Engineer: The target is a DUF4406 domain-containing protein: MSYETNDEITMDAYIEEKLNTKLPKLFFISQPMAGKTDVEIAAERTMIKERIKREINPAATFIDSVLDKNKVEKEIKDKNVKSESLYYLAESLKLLSTADMAVFAHDWLVARGCRIEETAARQYGIDVHYI

The starting minibinder is: SKEKLFARIEQLIAENQQKLAEAKAELARVEAEYEEAGYDDDELDFEVIETKAQITRYKGQIEALQIILQEEKEAAQ

Modelled complex:
Amino acid sequence: MSYETNDEITMDAYIEEKLNTKLPKLFFISQPMAGKTDVEIAAERTMIKERIKREINPAATFIDSVLDKNKVEKEIKDKNVKSESLYYLAESLKLLSTADMAVFAHDWLVARGCRIEETAARQYGIDVHYI
Amino acid sequence: SKEKLFARIEQLIAENQQKLAEAKAELARVEAEYEEAGYDDDELDFEVIETKAQITRYKGQIEALQIILQEEKEAAQ
């Protein structure tokens, strides 16, 4: 597209069209964590982020998936939670609800939490992508 | 003019940086209110989550505009 008119309306339309080629913008990453160290989880997360930026959206941003441990541990104690793992999953689903797209690590099927997050994303209208 | 295009993108980046700063200030207020409530307020919990998402979206918009600006500058070389 030749950009020869310089009025503000034409420039803004051009910029908006360029921006649209970079959607979706906010990503939720679902990755198995059981049996992995914190270092391994962080490294895998970094590699997934770089793949998303390369393959989907170079301007991708990512939901911080680190739960506030102090908040969640207090809630578990105060509310007499029977299943802590289910409570952590519920917190993760709250974060998922704000995403433009959920991205599932290549081995997501091995983890119950990832399988539930994948079903929730598909059934409740969050776009999904598999690495 | 390409100079006008660059200037407009830079202006949009600055506008989004201001919105980001405002959202960060709002997050600080909502987080303080949530802590004062003893983290026992579901409405404040959702406000924190939504405000954090808004901040991340403004950051993404800024990054997208920065990438577009760089692409346009490289195309002009």

Analyst: Every structure and binding outcome here is predicted, not measured.

Engineer: What do the binder substitutions Tyr39 to Phe, Glu50 to Pro and Glu72 to Arg do?

Analyst: This mutant is expected to be a much weaker binder, so the start remains the working design. Glu72 hydrogen-bonds to target Tyr14 and pairs with target Lys18, whereas Arg72 only grazes the tyrosine. Positions 39 and 50 lose faint contacts, and the binder shifts, perhaps because proline disturbs its second helix.

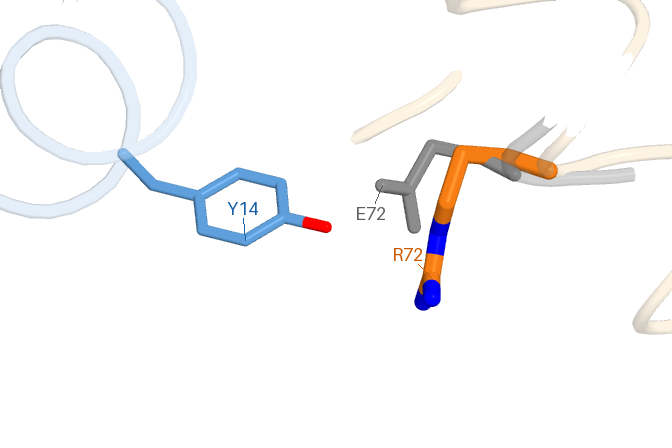
Glu72 to Arg near target Tyr14, with the old binder overlaid on the new pose, the old side chain gray, the new orange and the target blue. These views use one predicted model apiece and draw its polar contacts as dashes; the text goes by what most predictions agree on, which may be fewer bonds.

Engineer: What about Ala53 to Gly with Ile67 to Tyr?

Analyst: A weaker binder is predicted. Ala53, in the second helix, rests against target Thr98; glycine loses that contact and may loosen the helix. Ile67 brushes target Pro58, while Tyr67 finds no lasting partner.

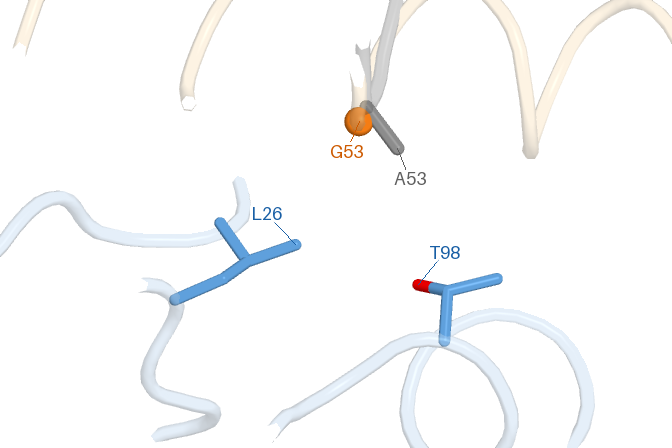
Ala53 to Gly, with target Leu26 and Thr98.

Engineer: And Lys4 to His with Glu72 to Asp?

Analyst: That is also expected to bind more weakly. Position 4, in the first helix, trades target Asn6 for Met11. Asp72 keeps the hydrogen bond to target Tyr14 but loses the salt bridge to target Lys18, plausibly because it is shorter.

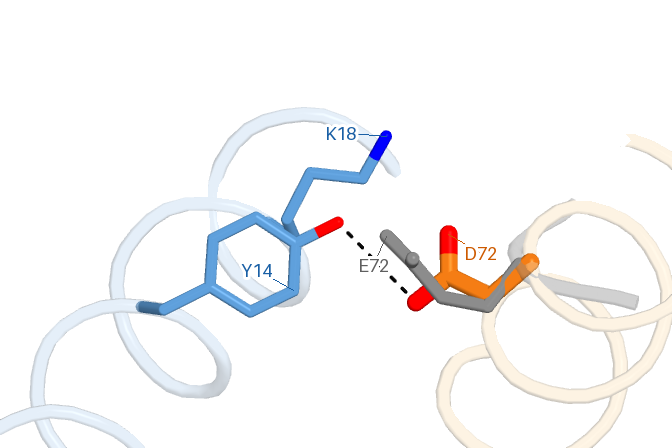
Glu72 to Asp, overlaid near target Tyr14 and Lys18.

Engineer: How does Thr56 to Leu with Glu63 to Pro fare?

Analyst: Predicted binding is about the same, and neither substitution is kept. Leu56 retains threonine's contacts with target Leu26 and Thr61, reaches target Ile63 and adds a backbone hydrogen bond to Thr61. Binder position 63 has no stable contact either way, but a proline within the helix may cancel any gain.

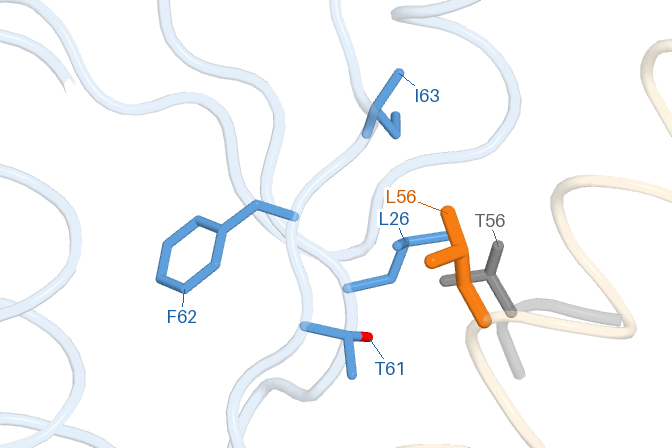
Thr56 to Leu among target Leu26, Thr61, Phe62 and Ile63.

Engineer: What about Leu12 to Lys with Ile67 to Gln?

Analyst: This is expected to be a stronger binder and becomes the working design. Lys12, in the first helix, preserves leucine's packing against target Ile15 and adds a salt bridge to target Asp12. A hydrocarbon stem with a charged tip seems suited to that mixed surface, though Gln67, without a steady contact, could also contribute.

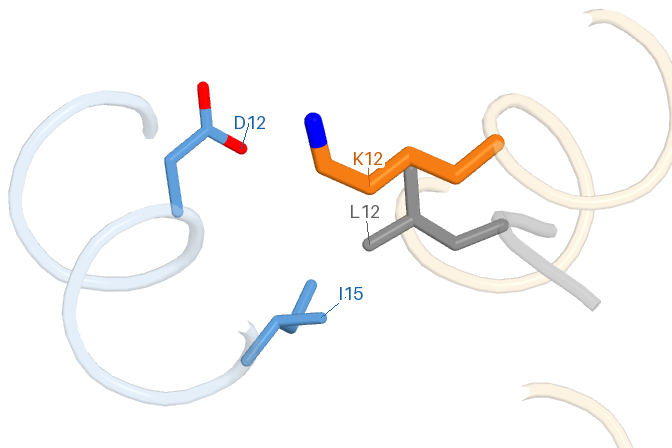
Leu12 to Lys beside target Asp12 and Ile15.

Engineer: Then Leu5 to Arg, Ile68 to Asp and Glu72 to Lys?

Analyst: The prediction is a much weaker binder. Leu5 lies against target Met11, Tyr14 and Ile15; arginine keeps only Met11 while pairing with target Asp7. Asp68 gains polar bonds to target Tyr14 and Lys18 but leaves target Leu19, and Lys72 still meets Tyr14. The new bonds apparently cannot replace the hydrophobic packing.

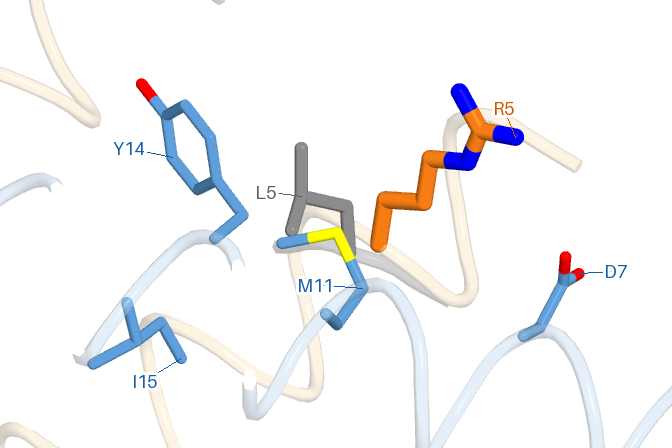
Leu5 to Arg, with target Asp7, Met11, Tyr14 and Ile15.

Engineer: What happens with Lys12 to Phe, Arg57 to Tyr and Glu72 to Pro?

Analyst: Expected binding is far weaker. Arg57 touches target Leu26, hydrogen-bonds to the backbone of target Thr98 and pairs with target Asp100; tyrosine merely leans on target Lys25. Phe12 cannot form the salt bridge to target Asp12, and Pro72 lets go of target Tyr14.

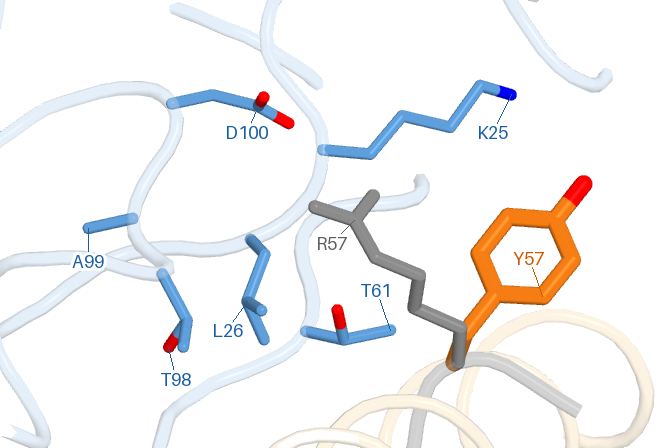
Arg57 to Tyr near target Lys25, Leu26, Thr98 and Asp100.

Engineer: And Gln17 to Lys, Thr56 to Leu and Gly60 to Ala?

Analyst: A stronger binder is expected, and all three enter the working design. Leu56 again spans target Leu26, Thr61 and Ile63 and makes its backbone hydrogen bond, now without the accompanying proline. Gly60 only skims target Thr61, whereas Ala60 meets target Lys25 and may steady the helix. Position 17 stays off the interface, so the gain probably comes from 56, 60 or both.

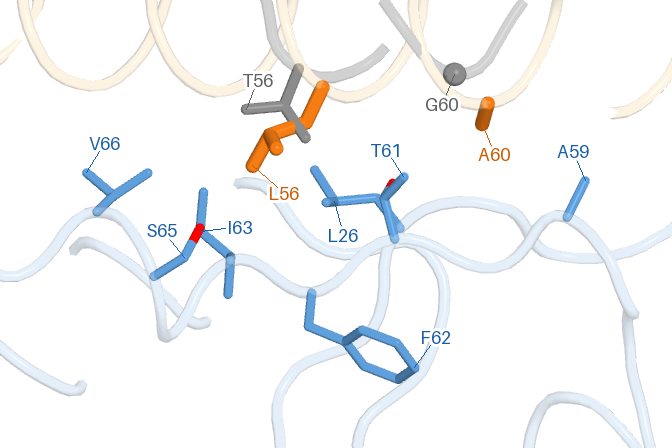
Thr56 to Leu and Gly60 to Ala near target Leu26, Thr61 and Ile63.

Engineer: What about Leu5 to Phe, Asp45 to Glu and Arg57 to Gln?

Analyst: This mutant is predicted to be a much weaker binder. It has no reliable placement on the target, so its contacts cannot explain the result. Neutral glutamine would, however, be unable to keep Arg57's salt bridge to target Asp100.

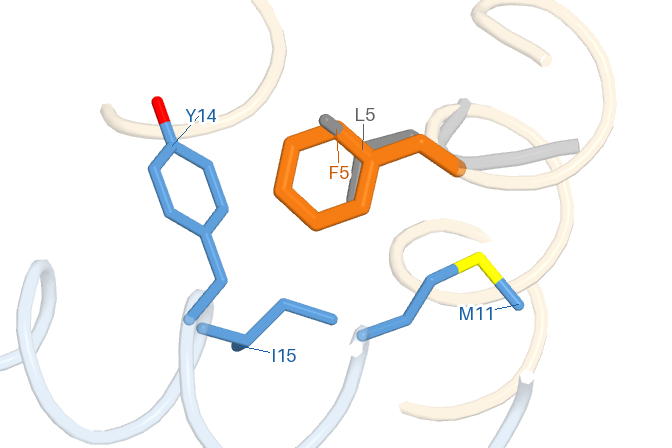
Leu5 to Phe, laid onto the earlier pose beside target Met11, Tyr14 and Ile15.

Engineer: How about Ile49 to Leu, Glu63 to Thr and Gln67 to Met?

Analyst: That gives a stronger predicted binder and the new working design. Leu49 keeps isoleucine's contact with target Lys94 and adds target Thr98, perhaps because its branching fits better. Positions 63 and 67 keep their current partners, target Ala59 and Pro58. Binder Ala64 and Glu71 also engage target Lys22, and no single substitution can take the credit.

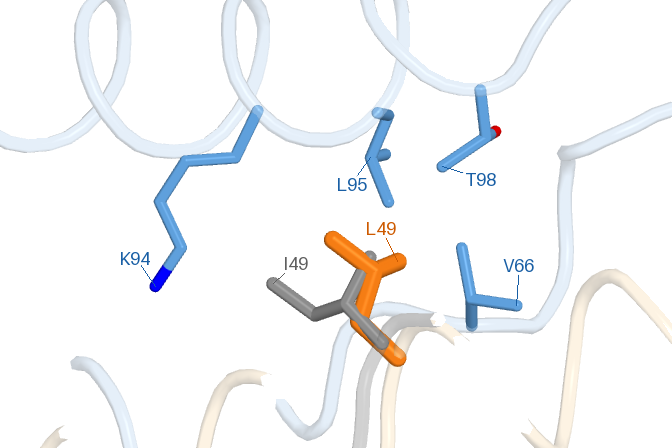
Ile49 to Leu among target Val66, Lys94, Leu95 and Thr98.

Engineer: And Leu56 to Asn with Arg57 to Asp?

Analyst: A far weaker binder is expected. Both positions lose all their steady contacts. Asparagine is probably too polar for target Leu26 and Ile63, while aspartate puts a negative charge where arginine paired with target Asp100.

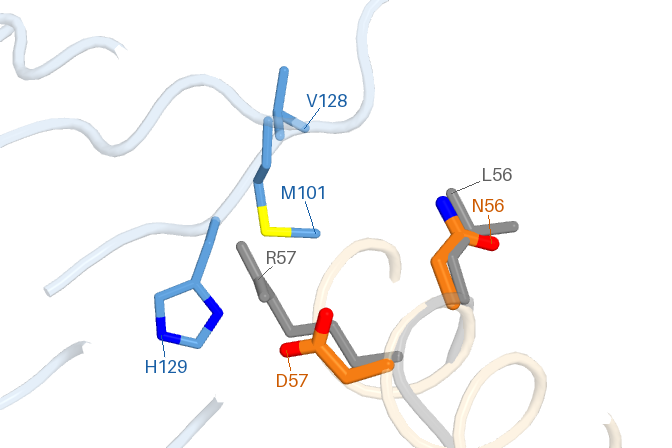
Leu56 to Asn and Arg57 to Asp, overlaid in the new pose near target Met101, Val128 and His129.

Engineer: What do Lys12 to Glu, Leu49 to Met and Leu65 to Met do?

Analyst: They are predicted to make a weaker binder. The methionines keep the leucines' partners, target Lys94 and Thr98 for position 49 and target Leu19 for 65. Glu12 faces target Asp12 with a like charge, a likely cause, although contacts with target Lys22 also disappear.

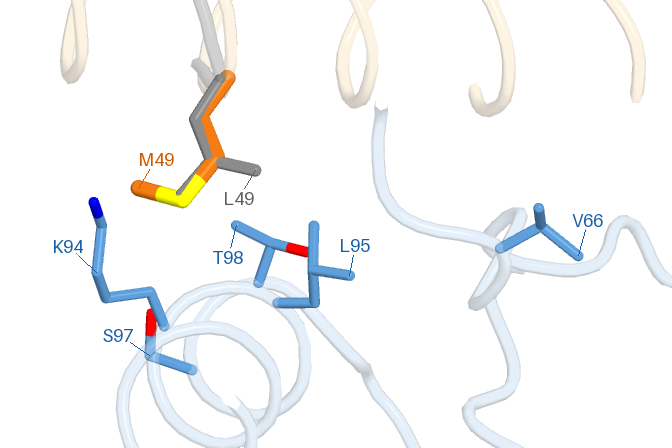
Leu49 to Met near target Lys94, Leu95 and Thr98.

Engineer: Then Leu49 to Gly with Ala60 to Ser?

Analyst: Modelled binding is much weaker. Gly49 has no side chain to lay against target Lys94 and Thr98, and Ser60 loses target Lys25 and Thr61. The binder shifts, suggesting that these nonpolar contacts help seat its second helix.

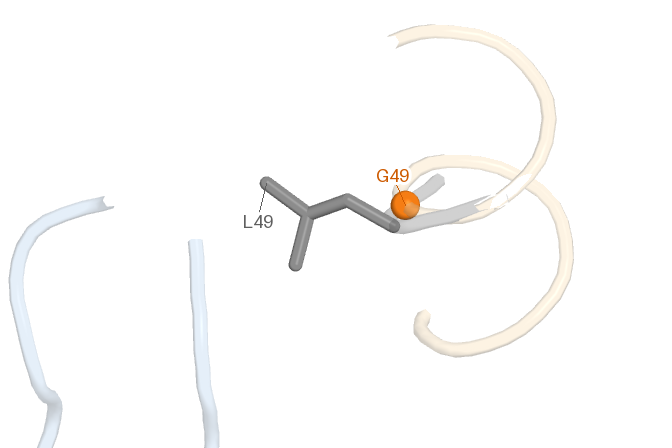
Leu49 to Gly, with the old binder overlaid on the new pose and no target residue close enough to draw.

Engineer: What about Tyr34 to Phe, Leu56 to Met and Ala64 to Trp?

Analyst: This is expected to be a much weaker binder. Without the hydroxyl, Phe34 loses the hydrogen bond to target Glu75, along with contact to target Lys71. Met56 adds target Phe62 but drops the backbone hydrogen bond. Trp64 leaves target Lys22 for Leu23 and Pro58, and may be too bulky for alanine's place.

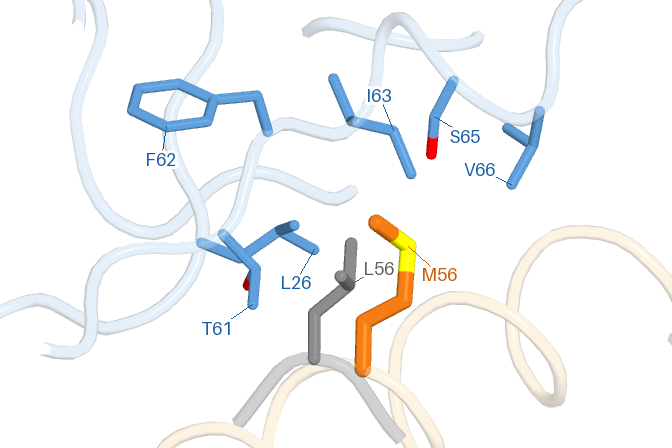
Leu56 to Met among target Leu26, Thr61, Phe62 and Ile63.

Engineer: And Leu49 to Lys with Gln61 to Arg?

Analyst: The mutant is predicted to bind far more weakly. Lys49 pairs with target Glu91, but loses target Thr98 and approaches the like charge of target Lys71. Arg61 gives up glutamine's hydrogen bond to target Lys25 and scarcely reaches target Leu19. Positive charge seems poorly suited beside these lysines.

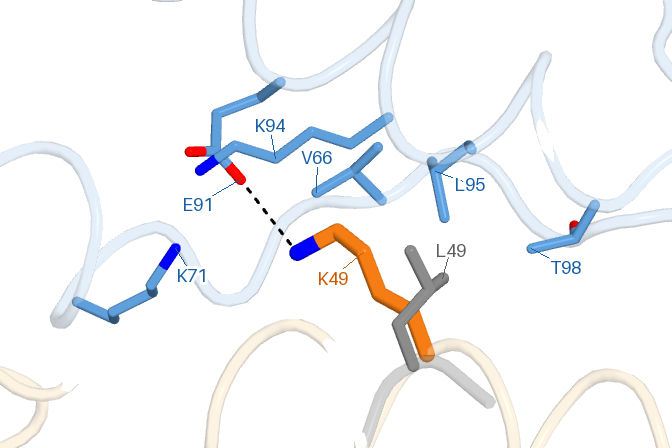
Leu49 to Lys near target Lys71, Glu91, Lys94 and Thr98.

Engineer: How do Leu49 to Gln, Ala53 to Tyr and Met67 to Val fare?

Analyst: A much weaker binder is the prediction. Gln49 only brushes target Glu91 and Lys94. Tyr53 still touches target Thr98, and Val67 touches target Pro58 and Ala59, but binder Leu56 separates from target Thr61. The large tyrosine may be propping the helix away.

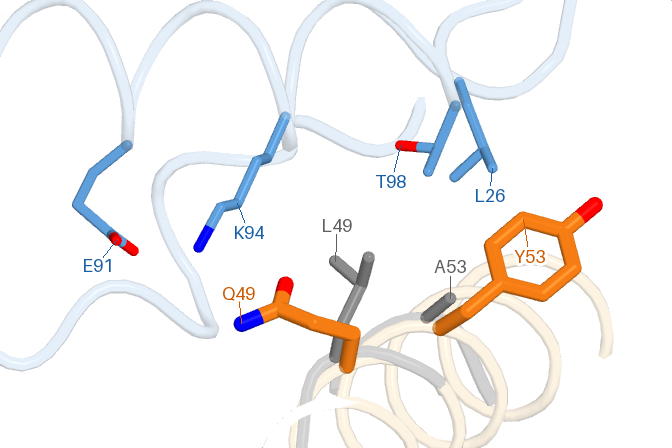
Leu49 to Gln and Ala53 to Tyr, overlaid near target Leu26, Glu91, Lys94 and Thr98.

Engineer: What about Asp45 to His, Ala60 to Glu and Glu71 to Asp?

Analyst: Binding is expected to be far weaker. His45 loses aspartate's salt bridges to target Lys71 and Lys94, though Asp71 still pairs with target Lys22. The second helix moves toward target Tyr130, leaving Glu60 near the like charge of target Asp127. Glutamate may not fit where alanine sat against target Lys25 and Thr61.

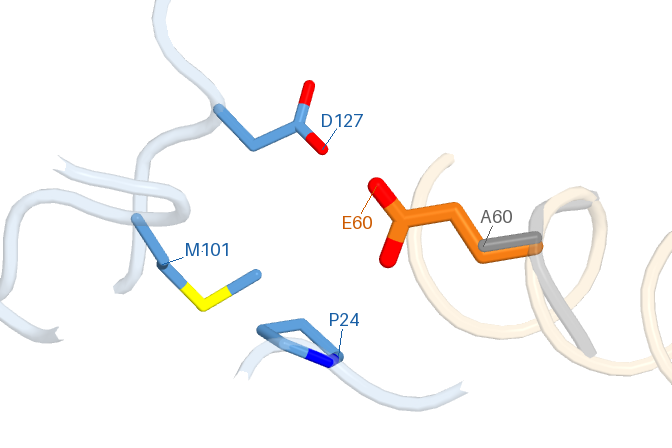
Ala60 to Glu, overlaid in the new pose near target Pro24, Met101 and Asp127.

Engineer: And Lys4 to Leu, Leu5 to Met and Ala64 to Met?

Analyst: An about equally strong binder is predicted, so the working design stays. Position 4 remains marginal, and Met5 covers target Met11, Tyr14 and Ile15 as leucine does. Met64 exchanges target Lys22 for Leu19 and Lys25, possibly balancing the loss of binder Glu71's salt bridge.

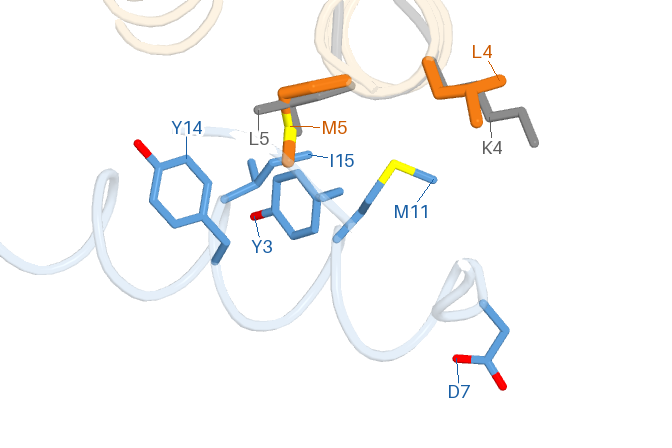
Leu5 to Met and Lys4 to Leu near target Asp7, Met11, Tyr14 and Ile15.

Engineer: What happens with Leu5 to Lys, Leu49 to Phe and Glu72 to Ser?

Analyst: This mutant is expected to be a much weaker binder. Lys5 keeps only a glancing contact with target Met11, and Ser72 loses the hydrogen bond to target Tyr14. Phe49 retains target Lys94 and Thr98, yet the binder shifts, perhaps because its hold around Tyr14 is loosened.

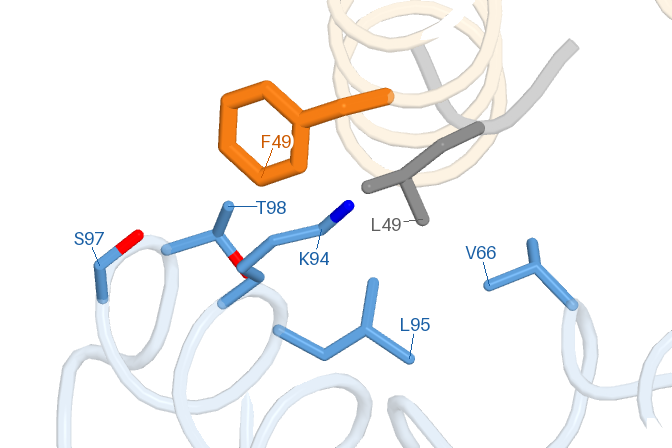
Leu49 to Phe near target Lys94, Leu95 and Thr98.

Engineer: Which design comes out best?

Analyst: The working design with Leu12 to Lys, Gln17 to Lys, Ile49 to Leu, Thr56 to Leu, Gly60 to Ala, Glu63 to Thr and Ile67 to Met. Its interface is confidently modelled, and it is expected to be a much stronger binder than the start.

Its sequence is: SKEKLFARIEQKIAENKQKLAEAKAELARVEAEYEEAGYDDDELDFEVLETKAQILRYKAQITALQMILQEEKEAAQ

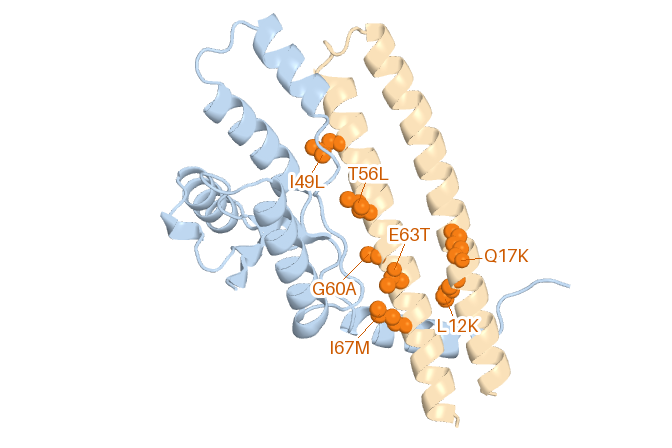
The final complex, with the target pale blue, the binder pale orange and the substituted side chains as orange spheres.

Engineer: So what does this target want from a binder?

Analyst: Since substitutions come in groups, the preferences are inferred. On the binder's first helix, the predictions favor leucine or methionine at 5 against target Met11, Tyr14 and Ile15, positive side chains at 8 and 12 beside target Asp12, and Tyr34 bonding to target Glu75.

On the second helix, they favor leucine at 49 against target Lys94 and Thr98, leucine at 56 across target Leu26, Thr61 and Ile63, and compact alanines at 53 and 60. Polar partners surround that packing: Asp45 for target Lys71 and Lys94, Arg57 for target Asp100, Gln61 for target Lys25 and Glu72 for target Tyr14.

They disfavor mutants that put charge at binder position 5, glycine or polar side chains at 49, or an acid at 12, and those that replace Ala53, Arg57, Ala60 or Glu72. A new salt bridge appears most useful when the hydrophobic contact beneath it survives.